# Tuning a minibinder against bacterioferritin

A phenylalanine sat on a strand of the target, a bacterioferritin from Sporomusaceae, just past a loop bearing a histidine and a glycine. Together with neighbouring helices, this stretch formed the site for a designed minibinder of 93 residues.

Target sequence: MKNQRNHEQHPKQLYSLPDPYPTPRVTGKSPYYASILLEDYAGISGELTAIHQYIYHYLTMEECHTKIATLAHQIAIVEMHHLTLLGKIICLLGNYPVMHSNDHGFMRFWNADFVYYGDTVYDKLSANMKHEMDAIQNYRRHQHLIDDPFIQELLERIILDEEHHFQLFKTCRDEFCATFPD

Starting binder sequence: MVEKLRELMKNLKTQEDLKEVAKEFHKIMTEMDLSEDEKRELSDLFQKRVYQFFQARGEEEKFSLFNFGFSASRNKTDDDLDDLVDAVMDSKN

The predicted pose of the binder on its target:
């Protein structure tokens, strides 16, 4: 009963944990919970921001730092899965996954100012580590604010990926610094 | 000043209370030099209290409308905020 999919998982570095994502579900509709999750969807520290930032870093590092650039690209693909899962939860809560979220008390449209473009390889990797930590902090805070065990379980699973992403970026930055000391 | 906002939110029951809460929240968040943790705490409390206000009235759908209309503008006046609350409260489901 083995299939080709098991064999194909061997040659590549894992960019998400192997555990399956929980099926998106909610205990009931809530515009309040939806508003909280919109921050994770399209906020400054949210998934849409991560996707655009990591793709920009991929495109601007691809020629000279191919392995680092590939890491950013592959992580961005994982973040697209997180975005989709959050979007599904927002819909189930009775809202729309719009790019308009709370930023310290004021609602903002998602925009390019959310992205940290960066300059050096060190700077870009450091910004990506910070984005992962900020995302984890927000997910933990939102787990506390949202009294829905299905949402809490999904956020926990996403957090595990983000902790892995932080470590991948950190290892990459440490290796870069060892190769190019200043 | 923050204590005034907390008291206003604790006592939020009427449309006029919501106007006062929105104005005081806007003033504190735009004029005070708060730490990031203080801003997050106040923002979470504001969102929860405003939601509870609409929930208690059976008007939960208006929470999303209020949030949309409470878009970031550091130049919004007290009259703009009063008009927002009036428009949200007068809206049809």
């Amino acid at each position: 009963m083995k299939n080709q999919r098991n064999h194909e998982q061997h040659p590549k570095q894992l960019y998400s944990l192997p555990d399956p994502y929980p099926t998106p579900r909610v205990t009931g509709k809530s515009p309040y919970y939806a508003s909280i999750l919109l921050e994770d969807y399209a906020g400054i520290s949210g998934e849409l921001t991560a996707i655009h930032q990591y793709i920009y870093h991929y495109l601007t590092m691809e020629e000279c730092h191919t392995k680092i650039a590939t890491l950013a690209h592959q992580i961005a693909i994982v973040e697209m899965h997180h975005l989709t899962l959050l979007g599904k939860i927002i819909c189930l809560l009775g809202n729309y996954p719009v790019m308009h979220s709370n930023d310290h008390g004021f609602m903002r449209f998602w925009n390019a100012d959310f992205v940290y473009y960066g300059d050096t390889v060190y700077d870009k990797l450091s910004a990506n580590m910070k984005h992962e930590m900020d995302a984890i902090q927000n997910y933990r805070r939102h787990q506390h604010l949202i009294d829905d065990p299905f949402i809490q379980e999904l956020l926990e699973r996403i957090i595990l990926d983000e902790e892995h992403h932080f470590q991948l970026f950190k290892t990459c930055r440490d290796e870069f610094c060892a190769t190019f000391p200043d | 000043m923050v204590e005034k906002l907390r008291e206003l939110m604790k006592n939020l029951k009427t449309q006029e209370d919501l106007k006062e809460v929105a104005k005081e929240f806007h003033k504190i968040m735009t004029e005070m030099d708060l730490s990031e943790d203080e801003k997050r705490e106040l923002s979470d409390l504001f969102q929860k209290r405003v939601y509870q206000f609409f929930q208690a009235r059976g008007e939960e759908e208006k929470f999303s409308l209020f949030n949309f209309g409470f878009s970031a503008s550091r130049n919004k006046t007290d009259d703009d905020l009063d008009d927002l609350v009036d428009a949200v409260m007068d809206s049809k489901n």

All structures and effects on binding described here were a prediction model's best guesses, not measurements. Each mutant was built on the working design, meaning the best binder predicted up to that point, and was compared with it.

## F68N

Introducing F68N was predicted to raise binding to the target. The phenylalanine, in helix 4 of the binder, had rested against target H100, whereas the smaller, polar asparagine only grazed target H100 and M107. Meanwhile, binder R74 gained a contact with target F106. Removing the bulky ring may have let this part of the binder settle more favourably against the strand. The mutant became the working design.

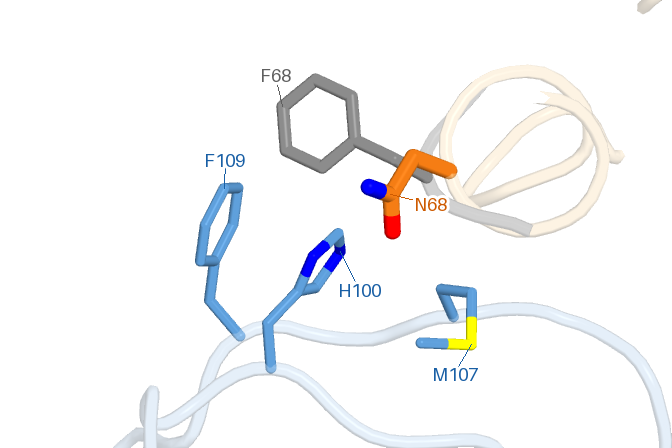
F68N near target H100, M107 and F109, with the old side chain in gray, the new one in orange and target residues in blue. Dashes in these pictures mark polar contacts in a single prediction; only those that persist from model to model count as bonds in the text.

## R40Q

In comparison to the working design, the binder carrying R40Q showed a gain in predicted affinity. The arginine in helix 3 had formed a salt bridge with target E39, but it also lay against target R141, bringing like charges together. Glutamine gave up the salt bridge, packed against target H104 and R141, and made a hydrogen bond to R141. Relief of the repulsion plausibly outweighed the lost ion pair, and the mutation was carried forward.

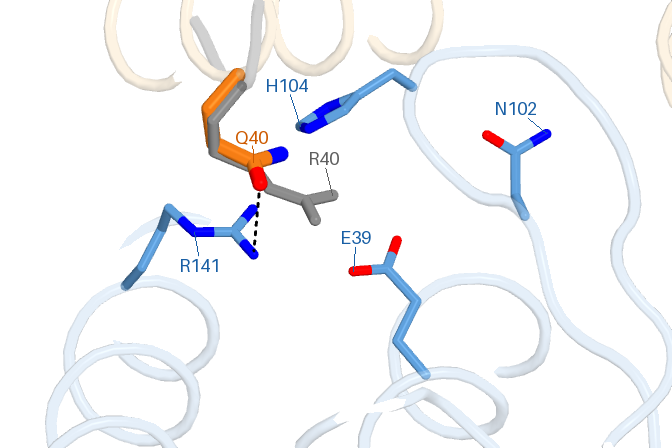
R40Q with target E39, N102, H104 and R141.

## F25R

The prediction for F25R was affinity-reducing. The phenylalanine in helix 2 had lain over target G105, where the lack of a side chain lets a flat ring approach the backbone. Arginine instead made a hydrogen bond to the backbone of target H104. Nearby, binder M29 shifted from target H104 to G105, binder H26 left target F106, and binder S43 lost its hydrogen bond to the G105 backbone. The new polar contact apparently could not repay this disruption, and F25 was retained.

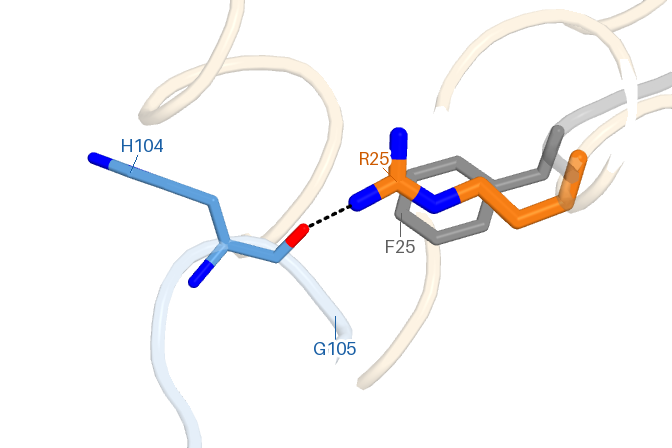
F25R beside target H104 and G105.

## S91A

As a variant of the working design, S91A was predicted to be about as effective a binder. The position lay in a loop near the binder's C terminus, and neither serine nor alanine made a lasting contact with the target. The mutation was not adopted.

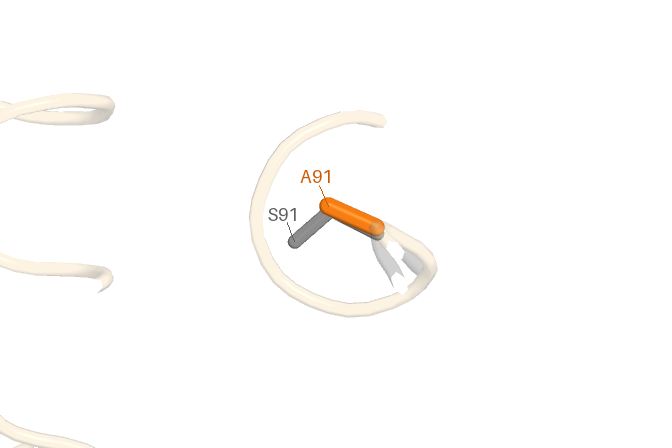
S91A, with no target residue close enough to be drawn.

## Y51L

Introducing Y51L was predicted to lower binding sharply. The tyrosine in helix 3 had packed against target P31 and Y32, whose rings make good partners for an aromatic face. With leucine, the binder could not be placed reliably on the target, so there were no new contacts to interpret. The shorter, branched side chain probably failed to replace a broad anchoring surface. Y51 stayed.

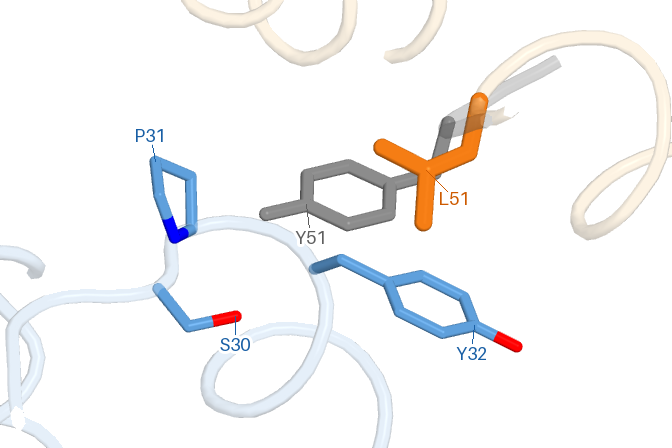
Y51L with target S30, P31 and Y32.

## E36D

Compared with the working design, the binder carrying E36D showed essentially no change in computed affinity. The glutamate in helix 3 had formed a hydrogen bond with target H104, while aspartate, one methylene shorter, simply leaned on that histidine. The hydrogen bond from binder Q40 to target R141 also disappeared, suggesting that neither bond was essential. The working design kept E36.

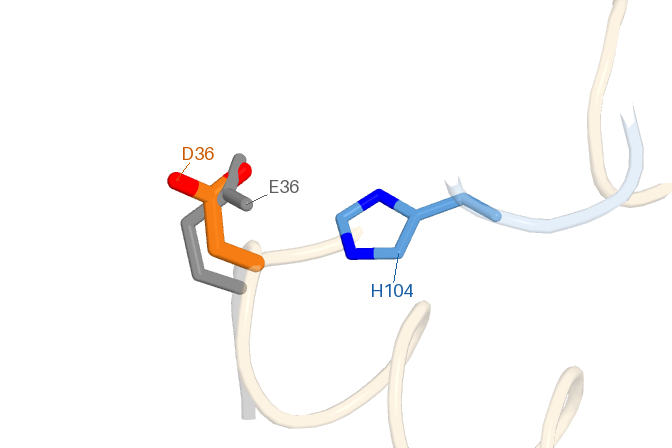
E36D next to target H104.

## Q47R+N68D

The pair Q47R+N68D was classed as affinity-enhancing in the prediction. Q47, in helix 3, had only brushed target Y32, S35 and N102. The longer arginine packed along target Y32, S35 and I36, made hydrogen bonds to the side chain and backbone of S35, and formed a salt bridge with target E39. Binder position 68 had no persistent contact before or after, and binder S43 lost its hydrogen bond to the backbone of target G105.

Arginine offers an aliphatic stem for packing and a charged tip for an acidic partner, which seemed to suit this helical patch. Neither mutation was tested alone, however, so the gain could be assigned only to the pair. Both entered the working design.

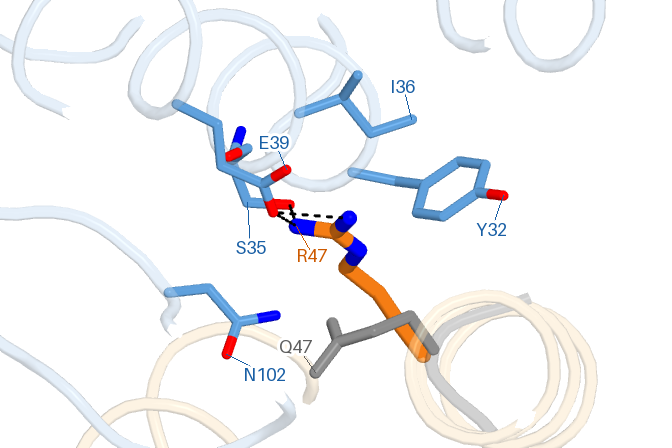
Q47R among target Y32, S35, I36, E39 and N102.

## S43A

The S43A variant was modelled as binding about as well as the working design. Alanine at this helix 3 position touched target H104, as serine had done. Hydrogen bonds from binder Q40 to target R141 and from binder R47 to the side chain of target S35 were lost without evident cost. The serine hydroxyl therefore seemed dispensable, but the mutation was not taken forward.

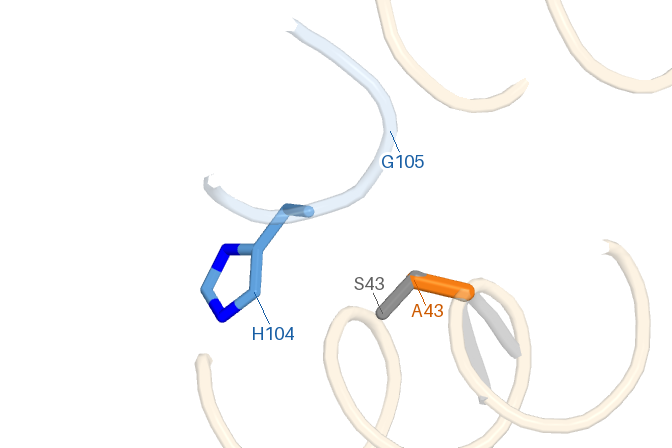
S43A beside target H104 and G105.

## M29N+S73F

Introducing M29N+S73F was expected to lower binding greatly. The methionine in helix 2 had packed against target H104, whereas asparagine made a hydrogen bond to that residue's backbone and touched target F106. Position 73, in a binder loop, only skimmed F106 as either serine or phenylalanine. Binder S43 regained its bond to the backbone of target G105, but binder T30 and F70 both lost contact with F106.

A looser enclosure of the target's phenylalanine was a reasonable explanation, although the effects of the two mutations could not be separated. Both were discarded.

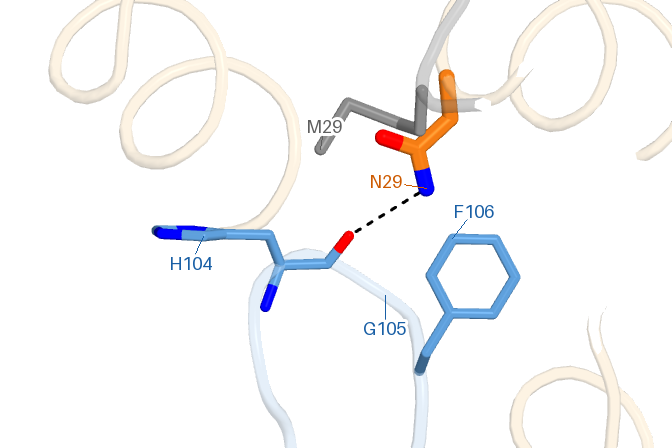
M29N with target H104, G105 and F106.

## N67L

Relative to the working design, the binder carrying N67L showed no appreciable change in predicted affinity. The asparagine in helix 4 had made no stable contact, and leucine reached only the edges of target S35 and N102. So light a touch on polar residues presumably buried little of its hydrophobic surface. N67 was retained.

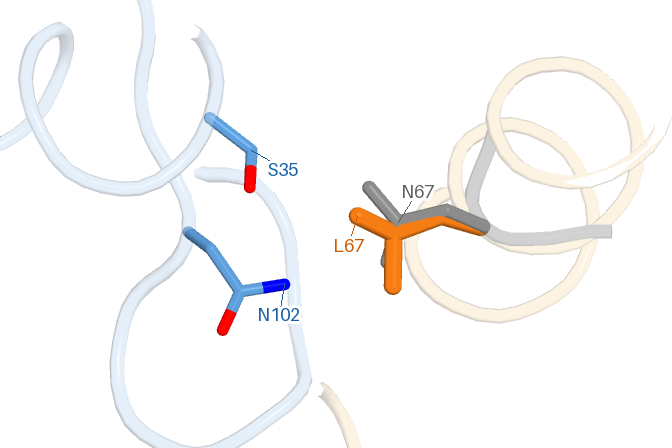
N67L near target S35 and N102.

## Q15R

The computed verdict on Q15R was affinity-neutral. Neither glutamine nor arginine at this helix 2 position engaged the target consistently, so the added charge appeared to have no partner. The working design was unchanged.

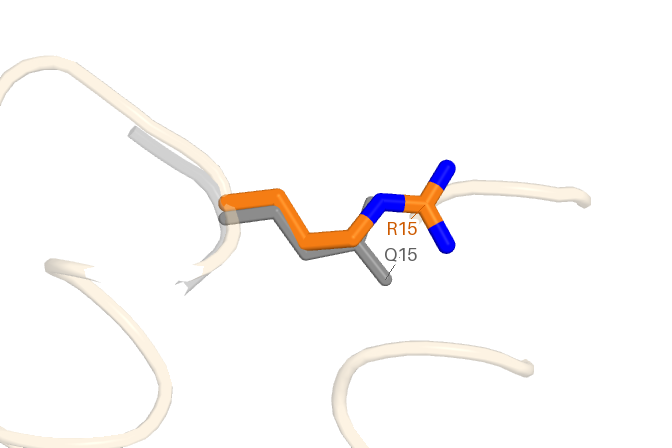
Q15R, with no target residue near enough to appear.

## Q40S+D44L

As a variant of the working design, Q40S+D44L was predicted to be a far weaker binder. Both positions lay in helix 3, facing target R141. Serine scarcely reached target H104 and R141, giving up the packing and hydrogen bond of Q40. Leucine lay against target R141 and L145, but could not reproduce the salt bridge that D44 had made with R141. Binder R47 also exchanged its contact with target I36 for one with N102.

The pair thus deprived a charged target residue of its polar partners on the binder and set a hydrocarbon beside it, a likely source of the loss. Each mutation's share remained unknown, and neither was kept.

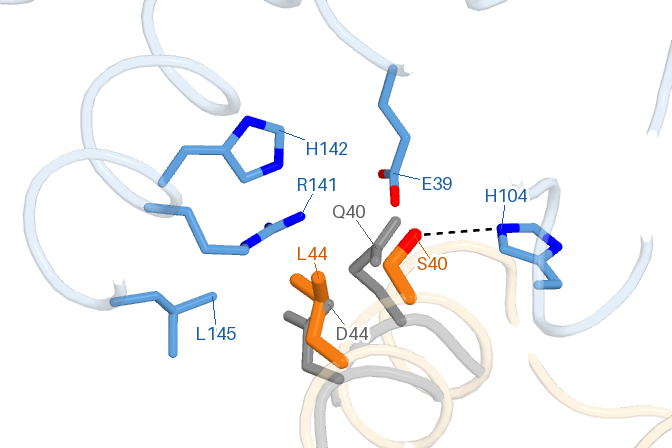
Q40S+D44L with target E39, H104, R141, H142 and L145.

## S91A

Introducing S91A, now into the working design containing Q47R+N68D, was again predicted to leave binding about intact. The loop residue still had no regular contact with the target in either form, and serine remained.

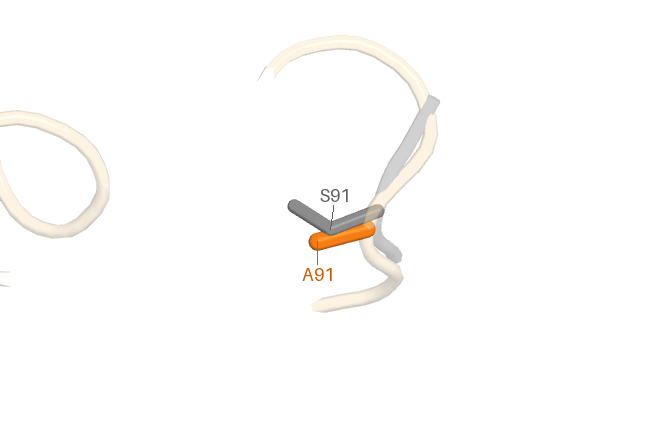
S91A, with no target residue within drawing range.

## R74K

In comparison to the working design, the binder carrying R74K showed about the same modelled affinity. Lysine in this binder loop lay against target F106, just as arginine had. Either long, positively charged side chain could apparently cover the ring. The working design kept R74.

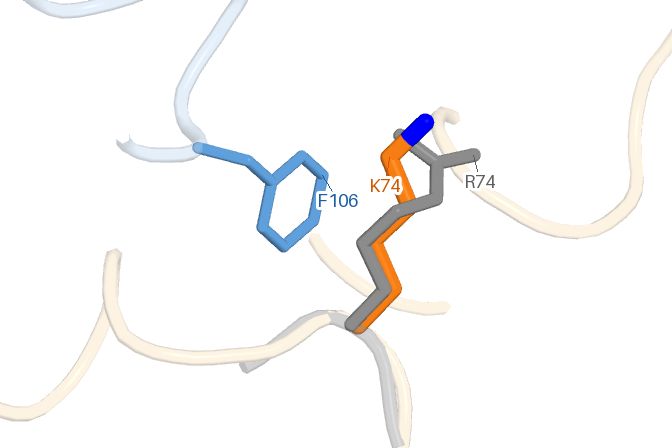
R74K against target F106.

## S43N

S43N was rated affinity-neutral by the prediction. Asparagine preserved the helix 3 contact with target H104 and added hydrogen bonds to target N102 and the G105 backbone, while binder R47 gained a contact with N102. The richer contacts did not explain the flat result, although new hydrogen bonds often merely replace those made with water. The mutation was not adopted.

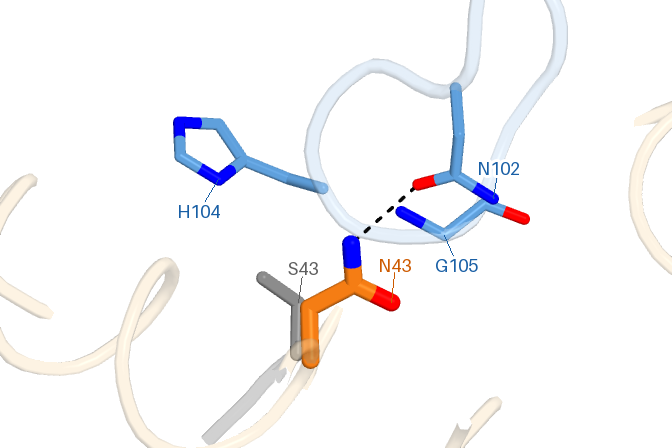
S43N with target N102, H104 and G105.

## E36Y

As a variant of the working design, E36Y was expected to bind about equally well. Tyrosine replaced the glutamate's hydrogen bond to target H104 with packing, and binder Q40 again lost its hydrogen bond to target R141. Together with E36D, this suggested that the helix 3 position tolerated quite different sizes and charges. E36 stayed.

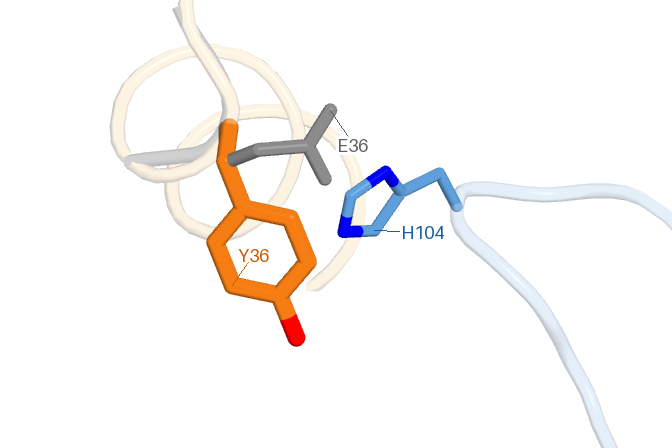
E36Y beside target H104.

## The combined design: R40Q+Q47R+F68D

The best design overall was the one reached with Q47R+N68D. It differed from the start by R40Q+Q47R+F68D, position 68 having passed through asparagine. Its predicted binding was far better than that of the starting design, and its interface was modelled with confidence.

Final binder sequence: MVEKLRELMKNLKTQEDLKEVAKEFHKIMTEMDLSEDEKQELSDLFRKRVYQFFQARGEEEKFSLFNDGFSASRNKTDDDLDDLVDAVMDSKN

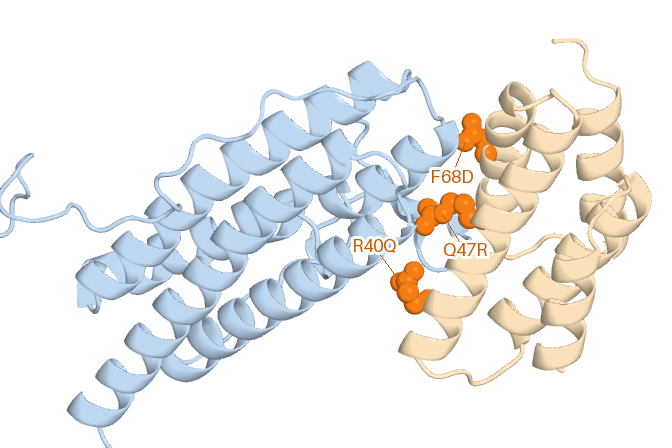
The final complex, with the target in pale blue, the binder in pale orange and the side chains changed by R40Q+Q47R+F68D as orange spheres.

## What the predictions favoured

On the target's helices, the predictions favoured aromatic packing and matched charges. Binder Y51 and F63 covered the patch formed by target P31 and Y32, and leucine was a poor substitute at position 51. Target R141 was best served by a neutral glutamine at binder position 40 alongside an aspartate at 44. Arginine at 47, introduced together with aspartate at 68, supplied a partner for target E39.

Around target H104, G105 and F106, the favoured arrangement was a close wrap of binder F25, H26, M29, T30, F70 and R74, with a backbone hydrogen bond joining binder S71 to target M107. A small polar residue was preferred to phenylalanine at position 68. Lysine served as well as arginine at 74, and the substitutions tried at 15, 36, 43, 67 and 91 made little difference.

The changes to avoid, according to the predictions, were a positive charge at position 40, loss of the aromatic ring at 25 or 51, and combinations that stripped target R141 of its polar partners or loosened the packing around target F106. Extra hydrogen bonds to the target's loop brought no predicted gain in themselves and did not make up for lost packing.